The target was a conserved conjugative plasmid protein from Sulfolobus acidocaldarius, with this sequence: MELSEVEQRILKALLKKDKMTARELVDASHSSTSVLNPSLEHLIKLGLVNEEREHSFPRRRFVILTESGKEVAQLLVEIERIVEMKKASKSLSSS

The starting binder was an antibody Fv, numbered sequentially along each chain: VH: EVQLVESGGGLVQPGGSLRLSCAASGFSFKYYQMNWVRQAPGKGLEWVGFIRSKIRGETTEYSTSVKGRFTISRDNSKNTLYLQMNSLRAEDTAVYYCARSLGIFGFDFWGQGTLVTVSS VL: DIQMTQSPSSLSASVGDRVTITCRASSSVKYLHWYQQKPGKAPKLLIYDASSLQSGVPSRFSGSGSGTDYTLTISSLQPEDFATYYCQQDTSTPYTFGQGTKLEIK

Computed backbone of the complex, before any changes:
């Protein structure tokens, strides 16, 4: 099981803002609609996100994290900070 | 919607104690590092300390100005952050904010603050 | 401890002006953030990780820099931008804020 960089950015963005439209996610993940749609399908299949539609007009489509999605997103954020701190320490010590 | 609401501020004598609370709602509280930041009247912002997320073991760090006197704790079942302040000094007079943080994203949400006044 | 020094401490500017505020760290930092604070209000995050725009923040705000030298730029000042601005590092504890830059209407 692999998560692409776009998929990781989607999960992290949704942890910060509970629900987002596809357009908001294109912006937040620095991707395109053609990349975003397959990414969302994959994340849904993994059980990490769901889609919801508004019950009333304009019936917008929102993406939300599942509980598993929240846990994965949190771990991705912690991994990123740990790796960045290790890289900074290693860089200072290299010749 | 994300909300953070501080409470427990008030007037206290030097050497006294006070306990602040920060009630959180609208987000998955246990996954966030929580911070206390204070601002003396007419002054800038000063970080007080933090408590890490549940995954990071809820360990704490403090500024040197409060270490040994202040204790940060959290109750994830109540979505509440606490600040126990002991041996209060006039220099601790400030508005106290709680703020959440996550990874590289800064302190993206803050409460409204609660005023603590330590008068001689 | 890493000290953060902002420049200038205050400035006056007119609506439409381009404004630049600088922040210097006493040693290299990795994570630097910018906040806006209006009187009687809590700080609001504008820019995280030097240059990333927080959701809901107008695109006239931008940040740049690395290491010890960072800048916040407002490309065309609006009436609602008159506030105090703080830089902050959370690279290492204790986390530290700059002393603030007060931006006033001229």
């Amino acid at each position: 099981m692999e998560l692409s960089e776009v998929e990781q950015r989607i999960l992290k963005a949704l942890l910060k803002k509970d629900k987002m439209t596809a357009r908001e996610l294109v912006d937040a993940s620095h991707s395109s609609t053609s990349v975003l749609n397959p990414s969302l399908e994959h994340l849904i299949k993994l059980g990490l996100v769901n889609e919801e539609r508004e019950h009333s007009f304009p019936r917008r489509r929102f993406v939300i994290l599942t509980e598993s999605g929240k846990e994965v997103a949190q771990l991705l954020v912690e991994i990123e900070r740990i790796v960045e701190m290790k890289k900074a320490s290693k860089s200072l010590s290299s010749s | 919607e994300v909300q953070l609401v501080e409470s427990g501020g008030g007037l206290v004598q030097p050497g006294g104690s006070l306990r602040l609370s920060c009630a959180a709602s609208g987000f998955s509280f246990k996954y966030y590092q929580m911070n206390w930041v204070r601002q003396a009247p007419g002054k800038g912002l000063e970080w007080v300390g933090f408590i890490r997320s549940k995954i990071r073991g809820e360990t704490t760090e403090y500024s040197t100005s409060v270490k040994g006197r202040f204790t940060i704790s959290r109750d994830n079942s109540k979505n509440t952050l606490y600040l126990q302040m002991n041996s209060l000094r006039a220099e601790d007079t400030a508005v106290y904010y709680c703020a959440r943080s996550l990874g590289i994203f800064g302190f993206d949400f803050w409460g409204q603050g609660t005023l603590v006044t330590v008068s001689s | 401890d890493i000290q953060m020094t902002q420049s200038p401490s205050s400035l006056s500017a007119s609506v439409g002006d381009r404004v630049t505020i600088t922040c210097r760290a006493s040693s290299s930092v990795k994570y630097l953030h910018w906040y806006q604070q209006k009187p009687g209000k809590a700080p609001k995050l504008l820019i995280y990780d030097a240059s990333s725009l927080q959701s809901g923040v107008p695109s006239r705000f931008s940040g740049s820099g690395s290491g010890t030298d960072y800048t916040l730029t407002i490309s065309s000042l609006q009436p609602e931008d008159f506030a105090t601005y703080y830089c902050q590092q959370d690279t290492s504890t204790p986390y530290t804020f700059g002393q603030g830059t007060k931006l006033e209407i001229k």

All structures and binding outcomes here were computer predictions, and none was measured.

The first round brought light Gln54Glu + Thr91Ile + Ser92Met, which in terms of predicted binding improved on the start and became the working design. In CDR-L2, glutamate turned a hydrogen bond with target Lys16 into a salt bridge. In CDR-L3, two small, mostly idle residues gave way to hydrophobic ones, Ile91 lying against target Glu84, Met85 and Ala88, and Met92 reaching target Ala88 and Leu92. Either kind of change could have helped.

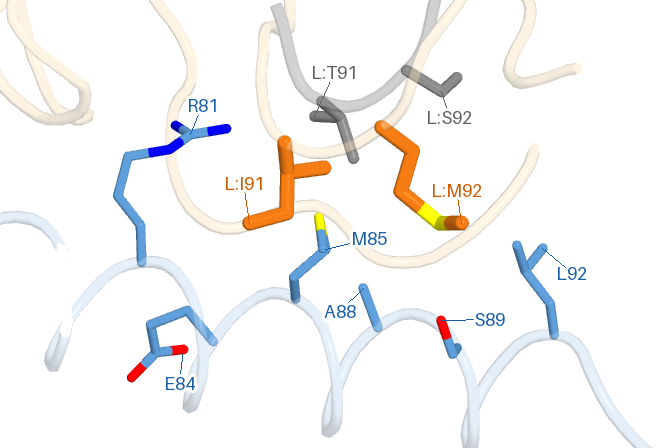
Light Thr91Ile + Ser92Met near target Glu84, Met85, Ala88 and Leu92, with old side chains gray, new ones orange and target residues blue. Here and below, any dashes link polar atoms that lie close in one sampled model; the discussion ignores those that don't recur across predictions.

With heavy Ser28Arg + Tyr31Gly + Leu102Arg, the binder was expected to bind far less tightly. Heavy Ser28 had hydrogen-bonded to target Lys70, heavy Tyr31 had covered target Lys70, Glu71 and Gln74, and heavy Leu102 had rested on target Leu15. The variant could not be placed reliably, so lost hydrophobic packing was only a plausible explanation.

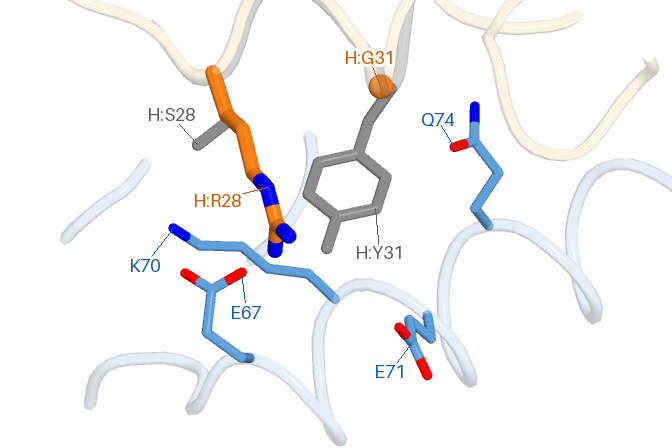
Heavy Ser28Arg + Tyr31Gly, overlaid on the working design's pose beside target Glu67, Lys70, Glu71 and Gln74.

After light Ile91Leu, modelled binding improved, and the mutation was kept. Leucine gave up target Ala88 but stayed against Glu84 and Met85, and its backbone hydrogen-bonded to target Arg81. As the two side chains are isomers, shape probably made the difference.

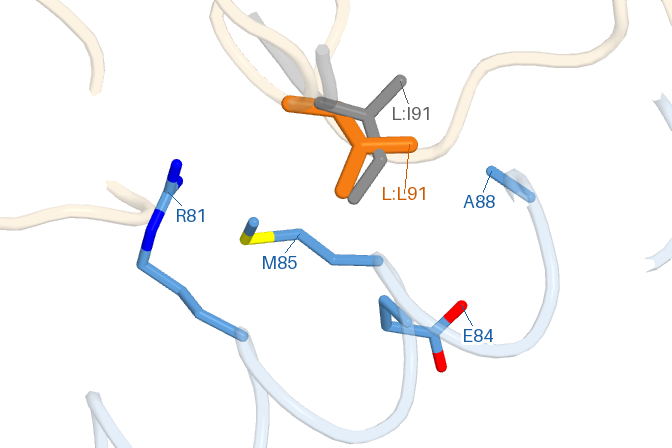
Light Ile91Leu among target Arg81, Glu84, Met85 and Ala88.

Compared with the working design, the binder carrying heavy Lys54Arg showed essentially no change in predicted affinity. Neither side chain made lasting contact with the target from this CDR-H2 position, and lysine stayed.

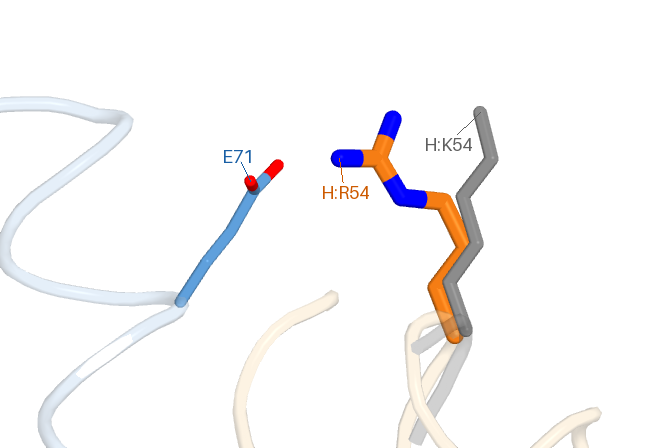
Heavy Lys54Arg, shown with target Glu71.

The computed effect of heavy Ser28Ala, in CDR-H1, was neutral. Removing the hydroxyl removed a hydrogen bond to target Lys70, suggesting that this bond was worth little, as is common where water can substitute. Serine was retained.

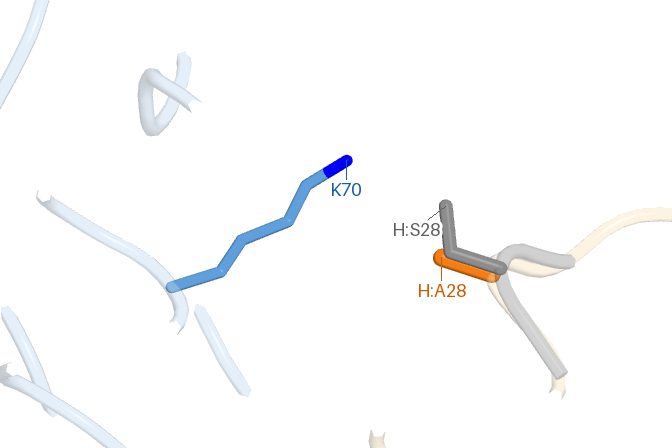
Heavy Ser28Ala next to target Lys70.

Light Tyr95Leu, in CDR-L3, was neither a gain nor a loss in predicted binding, and was not adopted. The tyrosine's hydrogen bond to target Arg81 disappeared, but light Asp90 formed a salt bridge with the same arginine, perhaps compensating.

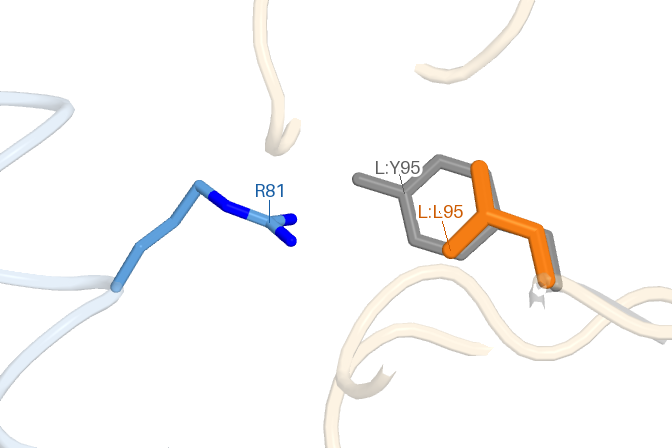
Light Tyr95Leu, shown with target Arg81.

With heavy Tyr31Asn + Gly103Gln + light Tyr31Arg, binding was expected to be much weaker. Heavy Asn31 packed only against target Lys70, where the ring had also covered Glu67 and Gln74. Light Arg31 lost target Glu80 and Glu84 and set a positive charge against target Arg81. Heavy Gln103 found new contacts with target Val77, Glu78 and Arg81, but its own worth could not be separated from the rest.

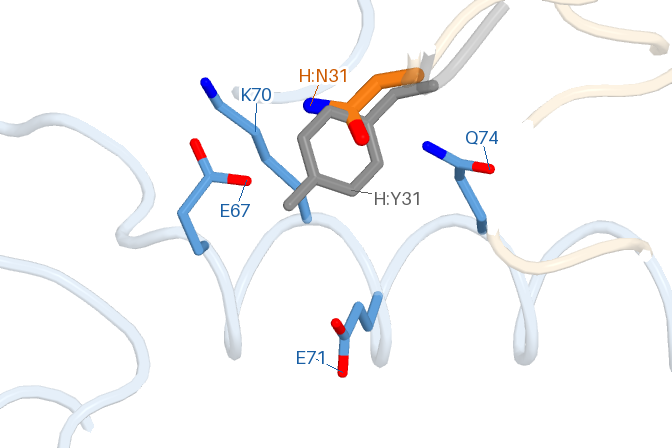
Heavy Tyr31Asn beside target Glu67, Lys70, Glu71 and Gln74.

Round eight tried light Tyr31Glu alone, and modelled binding deteriorated sharply. This CDR-L1 tyrosine had hydrogen-bonded to target Glu80 while lying against Arg81 and Glu84. Glutamate gained a salt bridge to the arginine but lost both other contacts. A likely lesson was that an attractive charge pair can be a poor trade when it costs a ring and puts an acid near other acids.

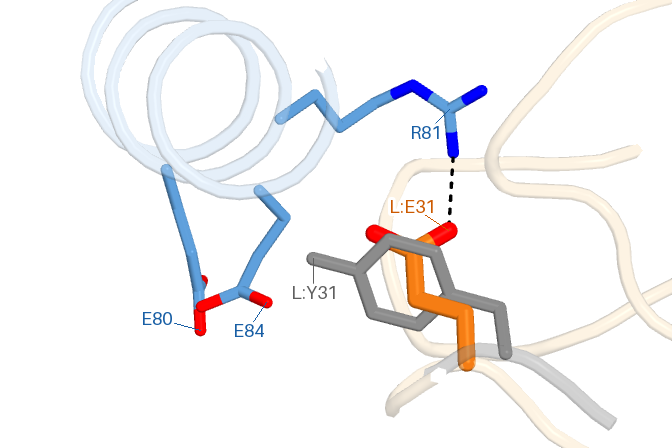
Light Tyr31Glu with target Glu80, Arg81 and Glu84.

The binder carrying light Leu91Tyr showed a large loss of predicted affinity. Leucine's packing against target Glu84 and Met85 vanished, and tyrosine merely grazed target Arg81. The binder shifted on the target, and light Tyr31 lost its bond to target Glu80, suggesting that the rigid ring fitted poorly where leucine had sat.

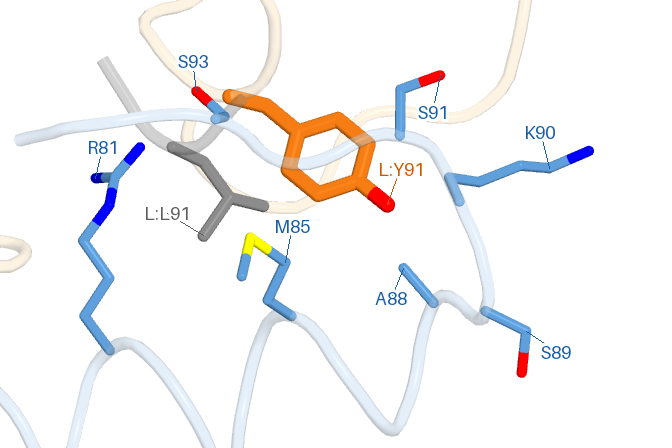
Light Leu91Tyr, shown with target Arg81, Met85, Ala88 and Ser89.

The computed effect of heavy Tyr31Phe + Gly103Val was positive, and the pair entered the working design. Phenylalanine lost the hydrogen bond to target Glu67 but kept a ring against Glu67, Lys70 and Glu71, whose carbon stems offer nonpolar surface. In CDR-H3, valine traded glycine's backbone bond to target Arg81 for packing against Val77 and Arg81. Among other rearrangements, heavy Lys30 gained a salt bridge to target Glu67, while heavy Asp108 lost one to target Lys16. Added packing may have outweighed the lost polar contacts, though neither mutation was tested alone.

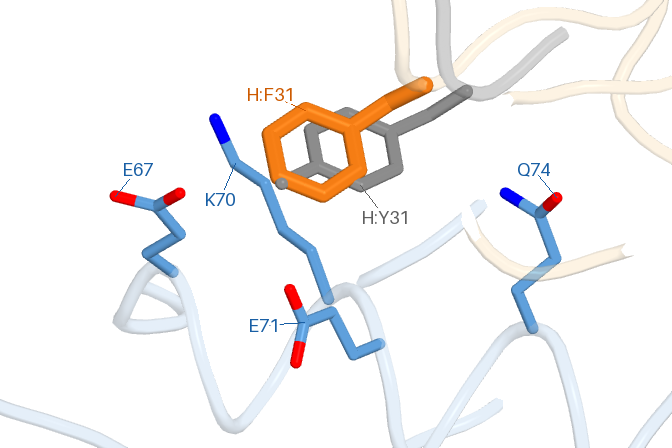
Heavy Tyr31Phe beside target Glu67, Lys70, Glu71 and Gln74.

In terms of predicted binding, light Tyr31His was a step backward. The smaller ring only brushed target Glu80 and Glu84, apparently lacking the reach for tyrosine's hydrogen bond and packing.

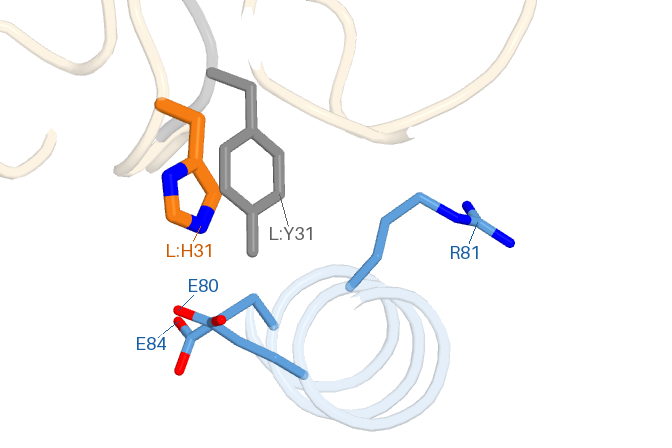
Light Tyr31His with target Glu80, Arg81 and Glu84.

With light Asp90Ser + Leu91Tyr + Met92Tyr, the binder was expected to hold far less tightly. Light position 90 hardly touched target Arg81 before or after. Light Tyr91 bonded to the backbone of target Glu84 but no longer packed against that residue, and light Tyr92 lost most of methionine's contact with target Met85. Tyrosine at 91 was a reasonable suspect, having already fared badly alone.

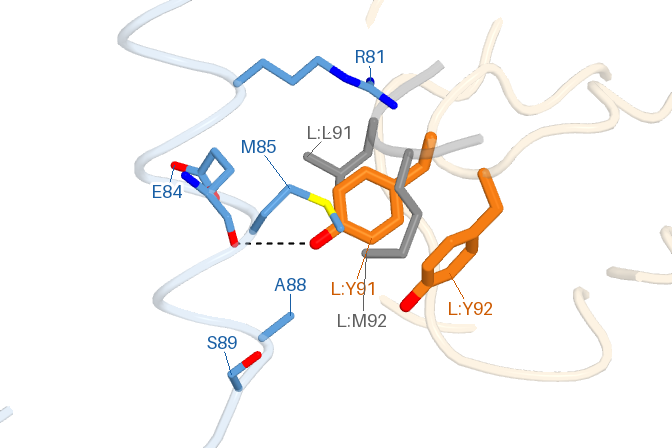
Light Leu91Tyr + Met92Tyr near target Arg81, Glu84, Met85 and Ala88.

After light Asp90Asn + Leu91Ile, modelled binding deteriorated. Both positions kept their contacts, which therefore offered no explanation. The result agreed with the earlier preference for leucine, although removing the aspartate's charge could also have mattered.

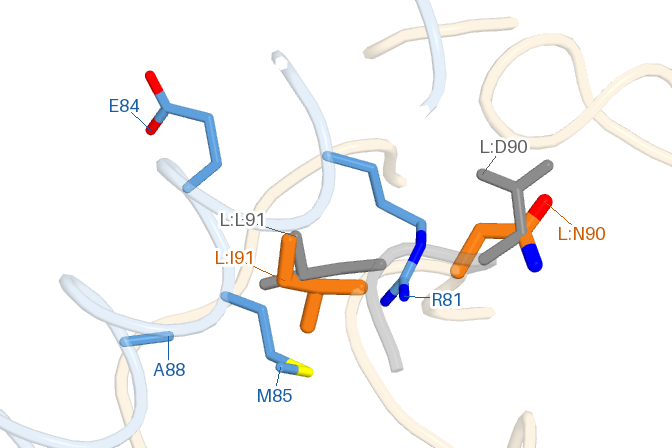
Light Asp90Asn + Leu91Ile near target Arg81, Glu84 and Met85.

The binder carrying heavy Arg56Lys, in CDR-H2, showed a loss of predicted affinity. The salt bridge to target Glu78 survived, while packing moved from target Gln74 to Glu78. Charge alone seemed insufficient, and arginine's longer reach and flat guanidinium group may have counted.

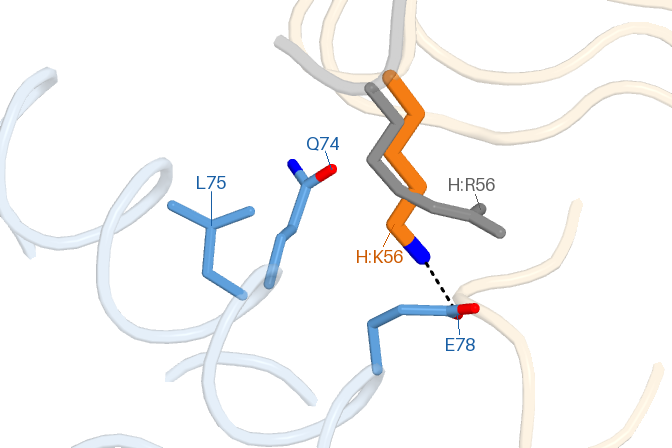
Heavy Arg56Lys beside target Gln74, Leu75 and Glu78.

Light Glu54Gln + Met92Ser restored two starting residues, and the computed effect was negative. The salt bridge to target Lys16 reverted to a hydrogen bond, while serine still touched target Met85, though with less nonpolar surface to offer. At least one of these first-round mutations therefore appeared useful.

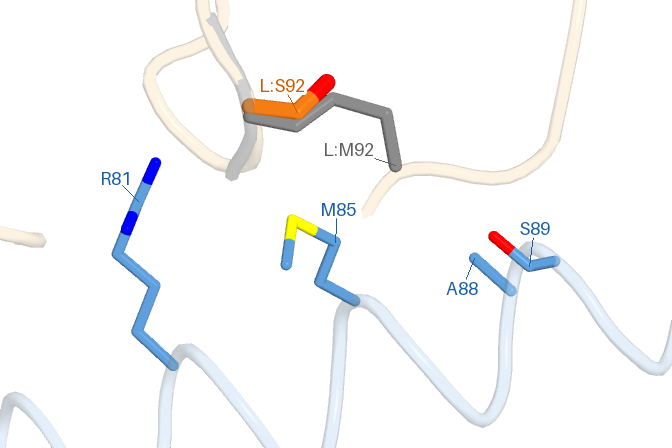
Light Met92Ser near target Arg81, Met85, Ala88 and Ser89.

Heavy Arg56Met + light Leu91Gln was a step backward in predicted binding. Methionine lay against target Leu75 and Glu78 but could not replace the salt bridge. Glutamine added a hydrogen bond to the backbone of target Glu84 but let go of Met85. Either loss could have been responsible.

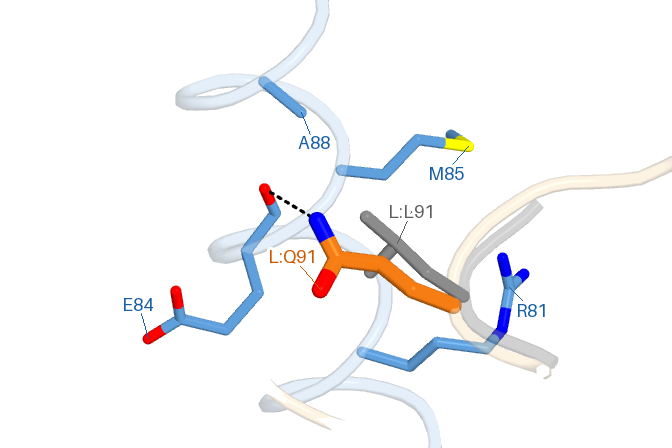
Light Leu91Gln among target Arg81, Glu84, Met85 and Ala88.

With heavy Ile104Leu, in CDR-H3, the binder was expected to bind less tightly. Leucine kept target Val77 and Arg81 and added Glu80, but heavy Phe105 came away from target Lys12, and light Tyr31 moved its packing from target Arg81 to Glu80. The cost may have lain in disturbing these neighbours.

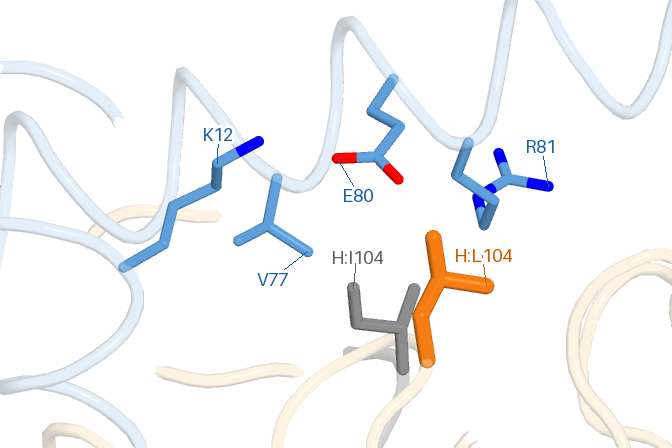
Heavy Ile104Leu with target Lys12, Val77, Glu80 and Arg81.

After heavy Ser53Ile + light Leu91Trp, modelled binding deteriorated greatly. Isoleucine could not make serine's hydrogen bond to target Gln74. Tryptophan kept leucine's contacts and reached target Ala88, yet heavy Ile55, Ile104 and Phe105 all lost some packing. The missing hydroxyl, the added bulk or both may have unsettled the wider interface.

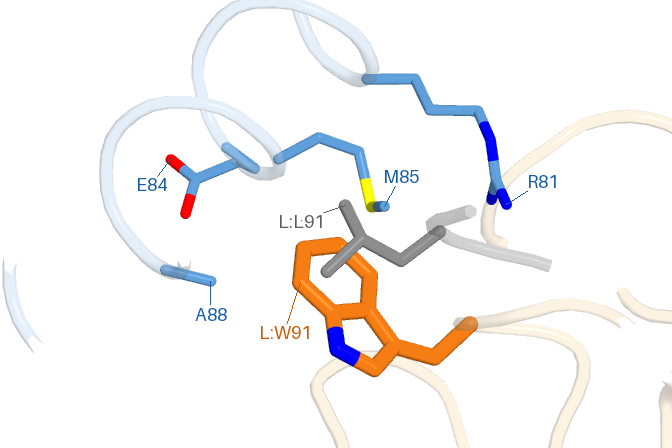
Light Leu91Trp among target Arg81, Glu84, Met85 and Ala88.

The best design overall was thus the one from round ten, carrying heavy Tyr31Phe + Gly103Val and light Gln54Glu + Thr91Leu + Ser92Met. Its interface was confidently modelled, and it was predicted to bind far better than the start. Its sequence was: VH: EVQLVESGGGLVQPGGSLRLSCAASGFSFKFYQMNWVRQAPGKGLEWVGFIRSKIRGETTEYSTSVKGRFTISRDNSKNTLYLQMNSLRAEDTAVYYCARSLVIFGFDFWGQGTLVTVSS VL: DIQMTQSPSSLSASVGDRVTITCRASSSVKYLHWYQQKPGKAPKLLIYDASSLESGVPSRFSGSGSGTDYTLTISSLQPEDFATYYCQQDLMTPYTFGQGTKLEIK

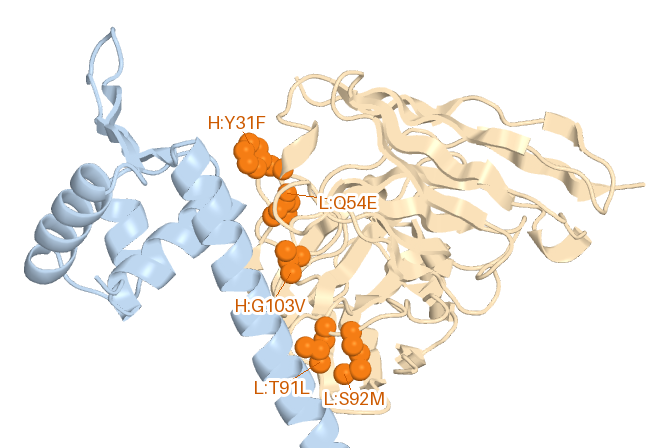
The whole final complex, with the target pale blue, the binder pale orange and side chains that differ from the start as orange spheres.

What the predictions favored on this charged, helical surface was well-fitted packing, supported by selected polar contacts. In the light chain, the clearest preferences were leucine at 91, against target Glu84 and Met85, and tyrosine at 31, bonding to target Glu80 while covering Arg81 and Glu84. In the heavy chain, they were isoleucine over leucine at 104, against target Val77 and Arg81, and arginine over lysine at 56, paired with target Glu78. Other choices had support only in combination: an aromatic ring at heavy 31 with a small hydrophobic residue at heavy 103, and an acid at light 54, facing target Lys16, with methionine at light 92.

The predictions disfavored large aromatics at light 91 and charged or shorter replacements for light Tyr31, and combinations that removed the ring at heavy 31 also fared badly. Heavy 28, heavy 54 and light 95 tolerated the single mutations tried. At the positions carrying the interface, even conservative swaps mattered, and a new salt bridge or hydrogen bond was no guarantee of better predicted binding when it came at the expense of packing.